Side-chain substitutions in a minibinder designed against ribosomal protein uL16

The binder covers a surface of large ribosomal subunit protein uL16 that spans an arginine-rich helix, neighbouring strands and several loops. The starting design is an acidic, 71-residue minibinder that contacts this surface through two helices. All structures and binding changes described here come from a computational model of the interface, and none is measured.

Target sequence: MLQPARRKFRKDFRGKMRGKSTRGSEISFGEFGLKALERGWMTARQIEAARRATTHALKRKGRVWVRVFPDKPITGRPAGQRMGGGKGDIQQHVCVIKPGRMILEIAGVEQDVAELALRRAAAKIPMKTIFVAEE

Starting binder sequence: GEEEEEEDEDEILAEMAEFYLKHKDEIYKSLKEKYEEGKLTKEELEEEREYYNYGFNFLEEKLEKYKEENQ

Backbone model:
């Protein structure tokens, strides 16, 4: 009757995320970036680890942008110790990654520093990546 | 070993949310600039804005929930 508001926005979103975004092909915010070469998932933990690795390698200089959100809930078991909420499954969150997806961008540092920082970030990411620079 | 078993998912999401939301305005500004430069069509701009709107709303919700539970 009078409920509902944003159904199409929420329910159809998955299909569009799979195929049509072009954001992964170009640097948009910084001067250097780390782009995925493979399809897969990144967990919230992996994304945050990569961000922290980047920030640490930059010694808090420059600026960092993270281009991915772990907005997909996944049910599953943790290491068997603690069950989630007691009422539902343990939830983890992931981001669906497509080849060409930009994961991180940085600016305000020299390219050598950026390459080191993003190499450290890449060690936390569960798929092959490539360093890119804007010219 | 024990690979990140002790990290709380909600805590991880809250830290992300604080970082991402701090830069929210810059993201929208950059998208507008790419559109004005002709590097995005209007449809592509709207799709990117919806993606980021969804992502930021998700993170805002997680951050608010985390703060309430840890107050």
């Amino acid at each position: 009757m009078l409920q509902p508001a944003r159904r199409k926005f929420r329910k159809d979103f998955r299909g569009k995320m799979r195929g049509k975004s072009t954001r992964g092909s170009e640097i948009s915010f910084g001067e250097f970036g780390l782009k995925a070469l493979e399809r897969g998932w990144m967990t919230a933990r992996q994304i945050e680890a990569a961000r922290r690795a980047t920030t640490h390698a930059l010694k808090r200089k420059g600026r960092v942008w993270v281009r991915v959100f772990p907005d997909k809930p996944i049910t599953g078991r943790p290491a068997g110790q603690r069950m989630g909420g007691g009422k539902g499954d343990i939830q983890q969150h992931v981001c669906v990654i497509k080849p060409g997806r930009m994961i991180l961008e940085i600016a305000g540092v020299e390219q050598d520093v950026a390459e080191l920082a993003l190499r450290r970030a890449a060690a936390k990411i569960p798929m092959k990546t490539i360093f890119v620079a804007e010219e | 070993g024990e690979e990140e078993e002790e990290e709380d998912e909600d805590e991880i999401l809250a830290e992300m949310a604080e970082f991402y939301l701090k830069h929210k305005d810059e993201i929208y500004k950059s998208l507008k600039e790419k559109y004005e430069e002709g590097k995005l069509t209007k449809e592509e701009l709207e799709e990117e804005r919806e993606y980021y709107n969804y992502g930021f709303n998700f993170l805002e919700e997680k951050l608010e929930k985390y703060k309430e539970e840890n107050q």

Each variant is built on and compared with the reference, the best design up to that point. Substitutions are always in the binder.

The first variant carries Glu9Tyr, and the predicted verdict is impaired binding. Glu9, in the first helix, rests against target Gln92 and hydrogen-bonds to target His93, including its backbone. The variant cannot be placed reliably on the target, but a bulky phenol seems unlikely to reproduce the bonds of a carboxylate.

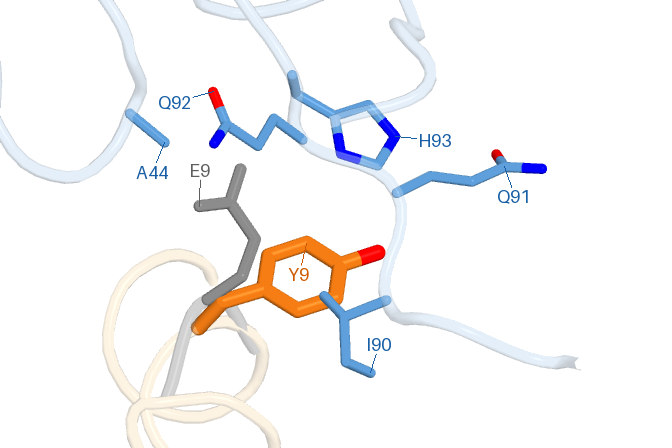
Glu9Tyr near target Gln92 and His93, with the old side chain in gray, the new one in orange and target residues in blue. Only one of the repeated predictions is pictured each time, with dashes for its possible hydrogen bonds; only those that persist from model to model count as bonds in the text.

In the modelled complex, the Ile12Tyr/Met16His variant binds far less favorably than the reference. Ile12 lies against Ala44, Arg45 and Glu48 of the target helix, and Met16, one turn along, against target Ala44, Ile47, Glu48 and Pro70. The variant's position is uncertain. Rigid rings bearing polar groups may fit poorly here, although the two effects cannot be separated.

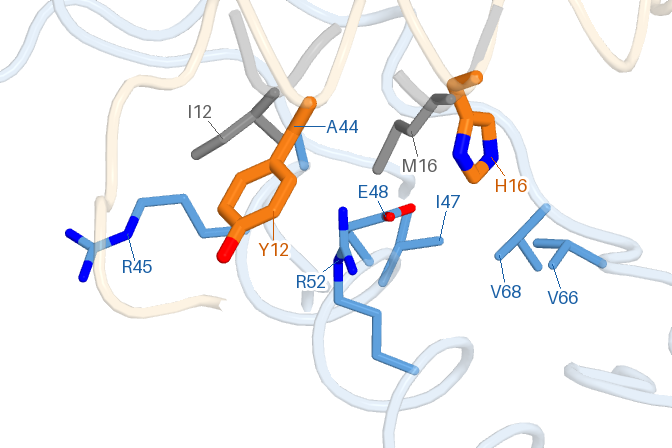
Ile12Tyr and Met16His with target Ala44, Arg45, Ile47 and Glu48.

If Glu7Ala is introduced, predicted binding is essentially unchanged. Position 7 lies in the binder's N-terminal loop, where neither side chain makes a lasting contact with the target, so this charge appears dispensable. The reference stays as it is.

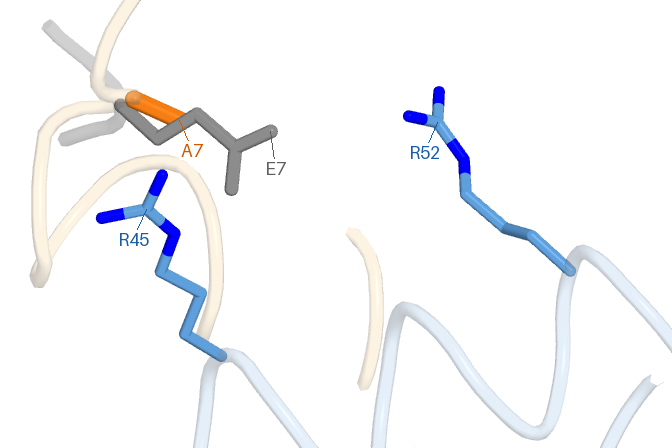
Glu7Ala with target Arg45 and Arg52.

For Ile12Val with Leu13Tyr, the computed verdict is a weaker binder. Valine shortens the side chain facing the target helix, while tyrosine enlarges the one that leans on target His93. No dependable arrangement of the complex emerges, and either lost packing or crowding could be responsible.

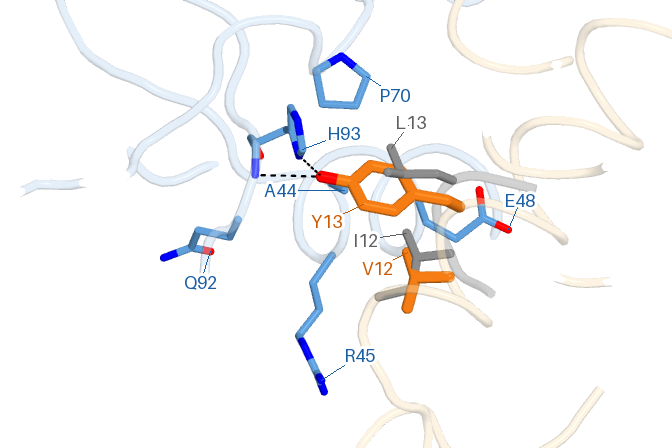
Ile12Val and Leu13Tyr with target Ala44, Arg45, Glu48 and His93.

The Glu9His variant is modelled to bind less favorably than the reference. Its placement is unresolved. Histidine can form hydrogen bonds, but it presumably lacks the charge and geometry with which glutamate engages target His93.

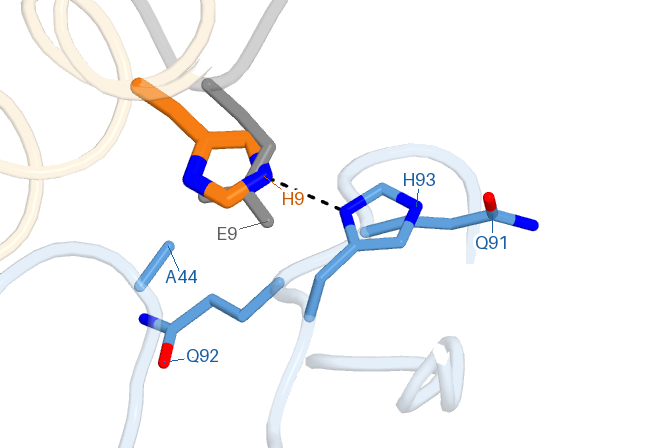
Glu9His beside target Gln92 and His93.

With Ser30Asp and Glu47Ala introduced together, the prediction is little or no change. Ser30, in the first helix, touches target Phe29, whereas Asp30 forms a salt bridge with target Arg63 and a hydrogen bond with target Trp65. Position 47, in the second helix, has no persistent contact before or after. The new polar bonds may only repay the cost of taking a carboxylate out of water, and neither substitution is kept.

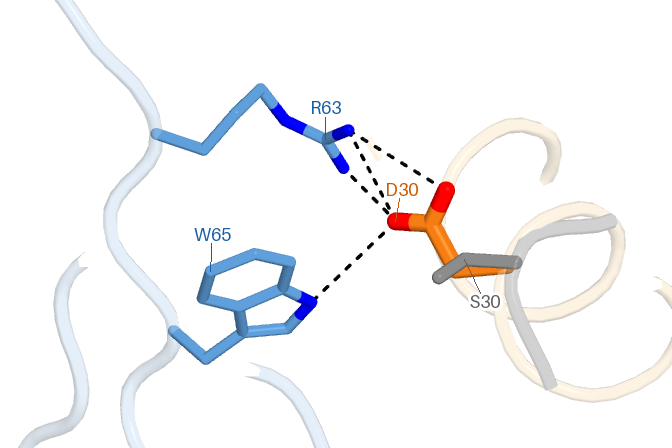
Ser30Asp with target Arg63 and Trp65, the old binder superimposed on the new pose.

The next variant combines Glu7Tyr with Phe58Ser and is predicted to be impaired. Glu7 has no stable partner, but Phe58, in the second helix, sits against target Pro70, Asp71 and His93. The variant has no reliable binding mode. Loss of the phenyl ring is the more plausible cause, though it is not tested alone.

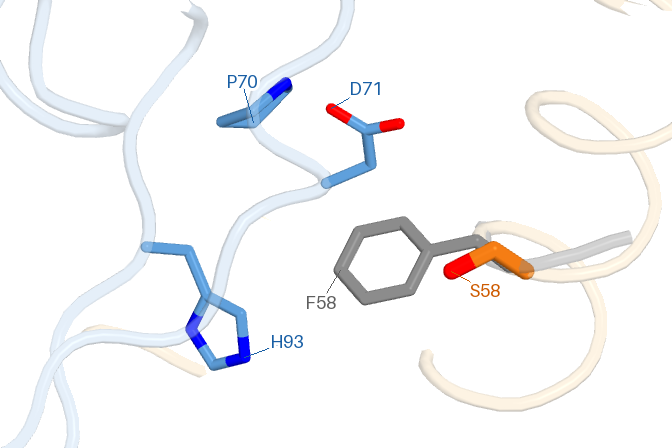
Phe58Ser with target Pro70, Asp71 and His93, the variant superimposed on the earlier design's pose.

In the computed complex, Gly55Trp binds less favorably than the reference. Gly55, in the second helix, only grazes target Phe69, which binder Tyr51, Tyr52, Phe56 and Leu59 already surround. The variant cannot be positioned with confidence, perhaps because there is no room for an indole ring.

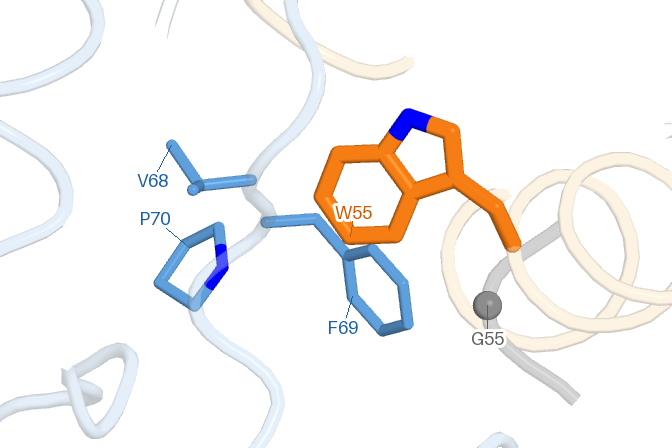
Gly55Trp next to target Val68, Phe69 and Pro70.

If Glu4Val and Glu7Met are introduced, predicted binding improves greatly. Neither glutamate holds on to the target. In the variant, Val4 settles against target Arg45, Glu48, Ala49 and Arg52, and the backbones of both Val4 and Met7 hydrogen-bond to target Arg45. The loop thus extends the interface along the target helix, with valine apparently covering the alanine and the aliphatic parts of its charged neighbours. The earlier Glu7Ala result suggests that removing the charge at position 7 is not enough, but the gain can only be assigned to the pair. This variant becomes the reference.

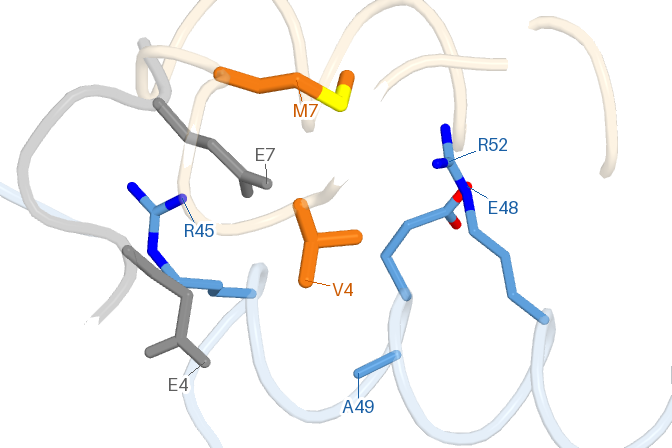
Glu4Val and Glu7Met with target Arg45, Glu48, Ala49 and Arg52, the old binder superimposed on the new pose.

For Ile12Tyr on its own, the predicted verdict is severe impairment. In this reference Ile12 contacts target Ala44 and Arg45, and with tyrosine the complex is again poorly defined. The ring is probably too large for a site so close to the target helix. It could account for the earlier loss alongside Met16His, whose own effect remains unknown.

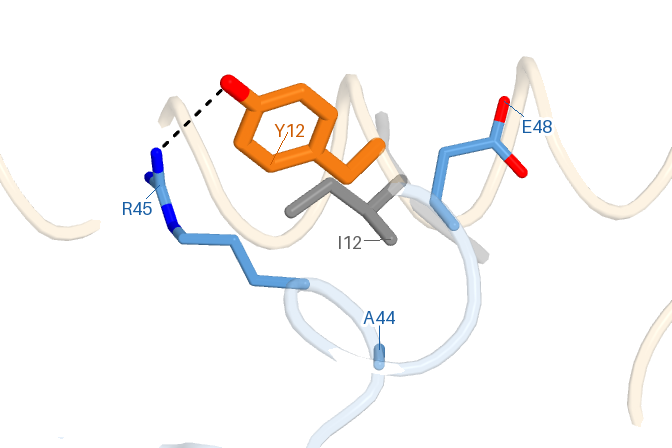
Ile12Tyr with target Ala44, Arg45 and Glu48.

The Tyr20Trp/Phe58His variant binds less favorably than the reference in the model. Tyr20, in the first helix, contacts target Val66 and Phe69 and hydrogen-bonds to the backbone of target Val68. Trp20 touches all three but lacks the bond. His58 only brushes target Asp71, giving up Pro70 and His93, and binder Phe56 loses target Phe69. Thinner packing by the second helix could explain the result, but tryptophan may also contribute.

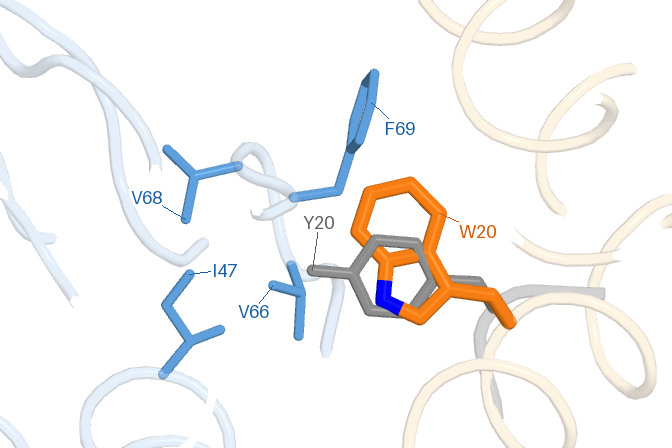
Tyr20Trp with target Val66, Val68 and Phe69.

Introducing Tyr51Ile is expected to impair binding. Tyr51 reaches from the second helix to target Arg23, Phe69 and Arg101, hydrogen-bonding to Arg101 and the Phe69 backbone. Ile51 retains only the packing against Phe69. The site seems to favor a long aromatic side chain with a polar tip, which can both lie against arginine and bond to it.

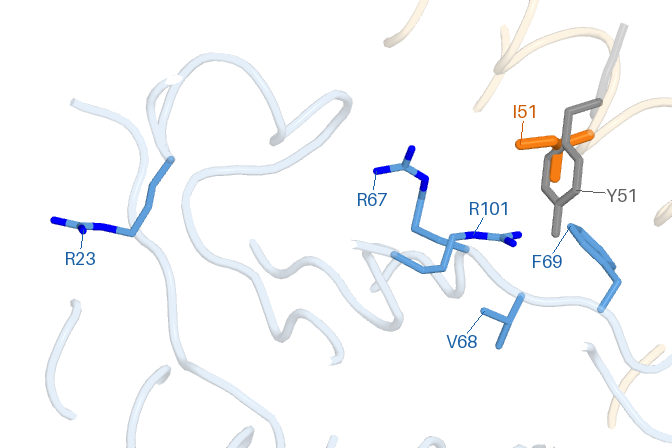
Tyr51Ile with target Arg23, Phe69 and Arg101.

For Glu9Asp with Ile12Leu, the computed verdict is a much weaker binder. Asp9 makes only glancing contact with target Arg45 and His93, without the hydrogen bonds of Glu9. Leu12 keeps target Ala44 and Arg45 and adds Glu48. Elsewhere, binder Lys34 gains a hydrogen bond to target Ser28, while binder Tyr51 and Tyr52 lose packing against target Arg101 and Phe29, respectively. Aspartate is probably one methylene too short, though a cost from leucine is not excluded.

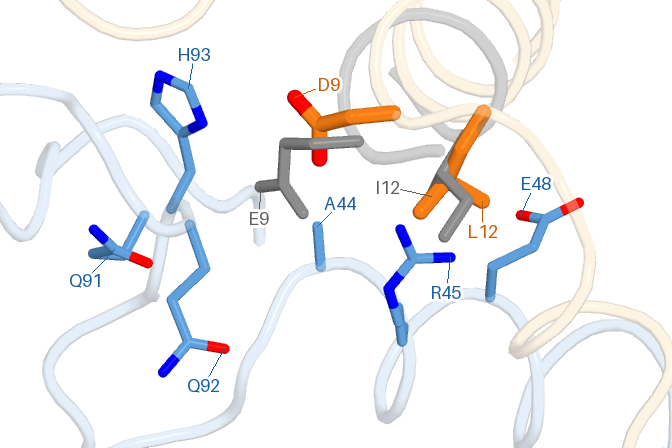
Glu9Asp and Ile12Leu with target Ala44, Arg45, Gln92 and His93.

In the modelled complex, Phe19Leu with Glu50Asp binds less favorably than the reference. Phe19, in the first helix, spans target Arg51 and Val64, but leucine reaches only Arg51. In the second helix, Asp50 loses the salt bridge that Glu50 makes with target Arg7. Binder Glu15 gains a bridge to target Arg51, but binder Lys34 and Tyr51 both shed contacts. Each substitution shortens a side chain, and either could be costly.

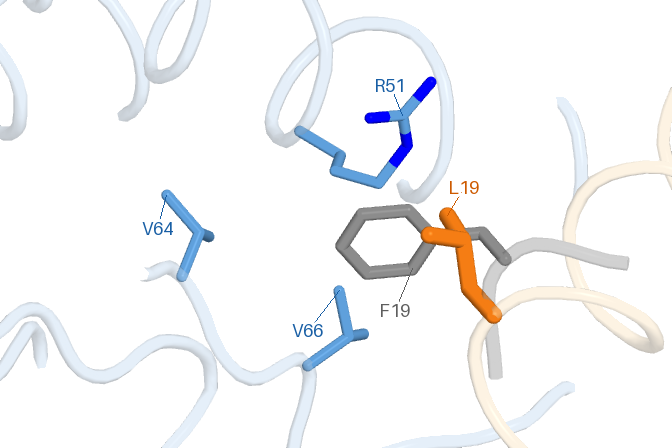
Phe19Leu with target Arg51, Val64 and Val66.

If Glu9Ile is introduced, predicted binding falls sharply. Isoleucine only skims target Ala44, Arg45 and His93, and its side chain cannot hydrogen-bond. Together with the other substitutions at position 9, this suggests a need for both the reach and the carboxylate of glutamate.

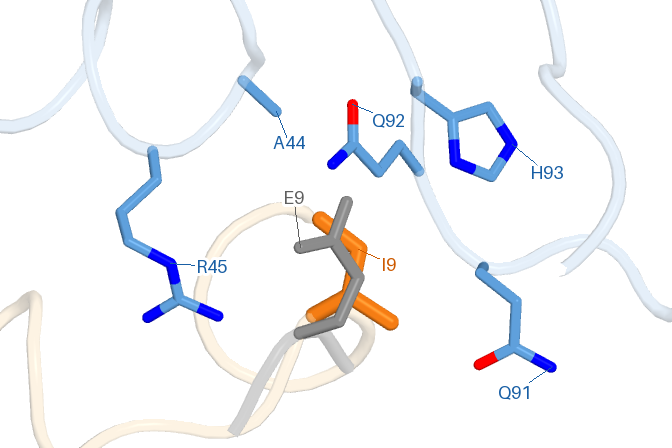
Glu9Ile with target Ala44, Arg45, Gln92 and His93.

For Tyr20Gln, the predicted verdict is improved binding. Gln20 keeps only the contact with target Val66, and binder Tyr51 loses its bond to the target Phe69 backbone. Meanwhile, binder Phe19 gains target Thr55, and binder Glu47 forms a salt bridge with target Arg23. The local contacts do not explain the gain, though a slimmer side chain may let the helices settle differently. The lost bond to target Val68 is evidently dispensable. The substitution is carried into the reference.

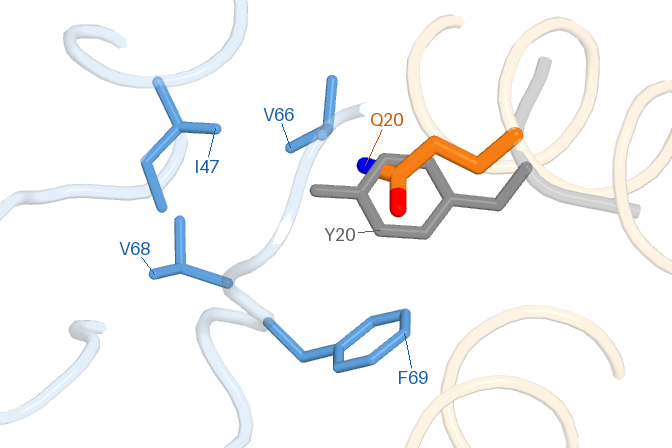
Tyr20Gln with target Val66, Val68 and Phe69.

The Ser30Ile variant is modelled to bind more favorably than the reference. Both side chains contact target Phe29, but isoleucine offers the ring a larger nonpolar surface, which plausibly accounts for the gain. Binder Glu48 also acquires a salt bridge with target Arg67. This substitution is retained.

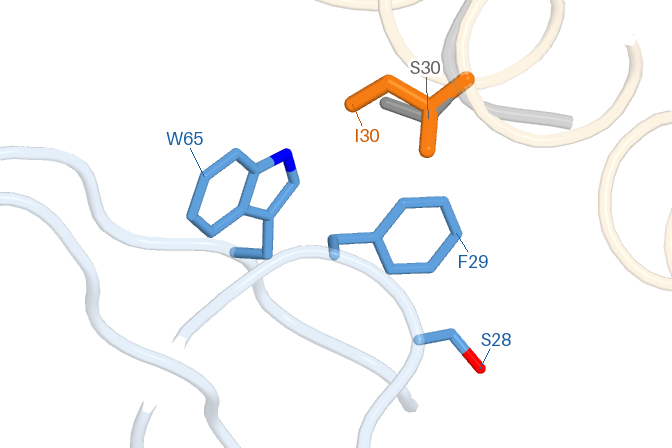
Ser30Ile with target Ser28, Phe29 and Trp65.

The best design overall carries Glu4Val, Glu7Met, Tyr20Gln and Ser30Ile. It has a confidently modelled interface and is predicted to bind far better than the starting design.

Final binder sequence: GEEVEEMDEDEILAEMAEFQLKHKDEIYKILKEKYEEGKLTKEELEEEREYYNYGFNFLEEKLEKYKEENQ

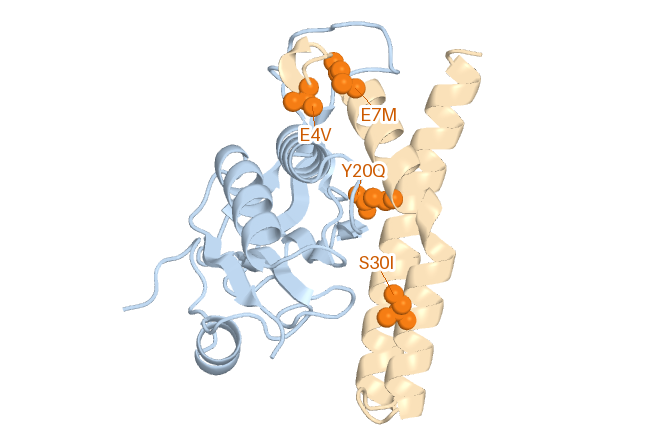
The whole final complex, with the target in pale blue, the binder in pale orange and side chains that differ from the start as orange spheres.

The predictions favor a binder that covers this target's nonpolar patches while keeping a few well-placed polar bonds. Along the target helix, they favor Val4 and Met7 as a pair, with backbone bonds to target Arg45, and a compact aliphatic side chain such as isoleucine at position 12. Target His93 is best served by Glu9, and target Arg101 by Tyr51. Phe19, Phe58 and Met16 are worth keeping, although they are only tested in combinations. Position 20 does better with glutamine than tyrosine, and position 30 with isoleucine than serine against target Phe29.

The predictions disfavor aromatic, aliphatic or shorter replacements for Glu9, tyrosine at position 12, tryptophan at position 55 and loss of the phenol at position 51. Although the target is rich in arginine, an added salt bridge does not by itself ensure better predicted binding.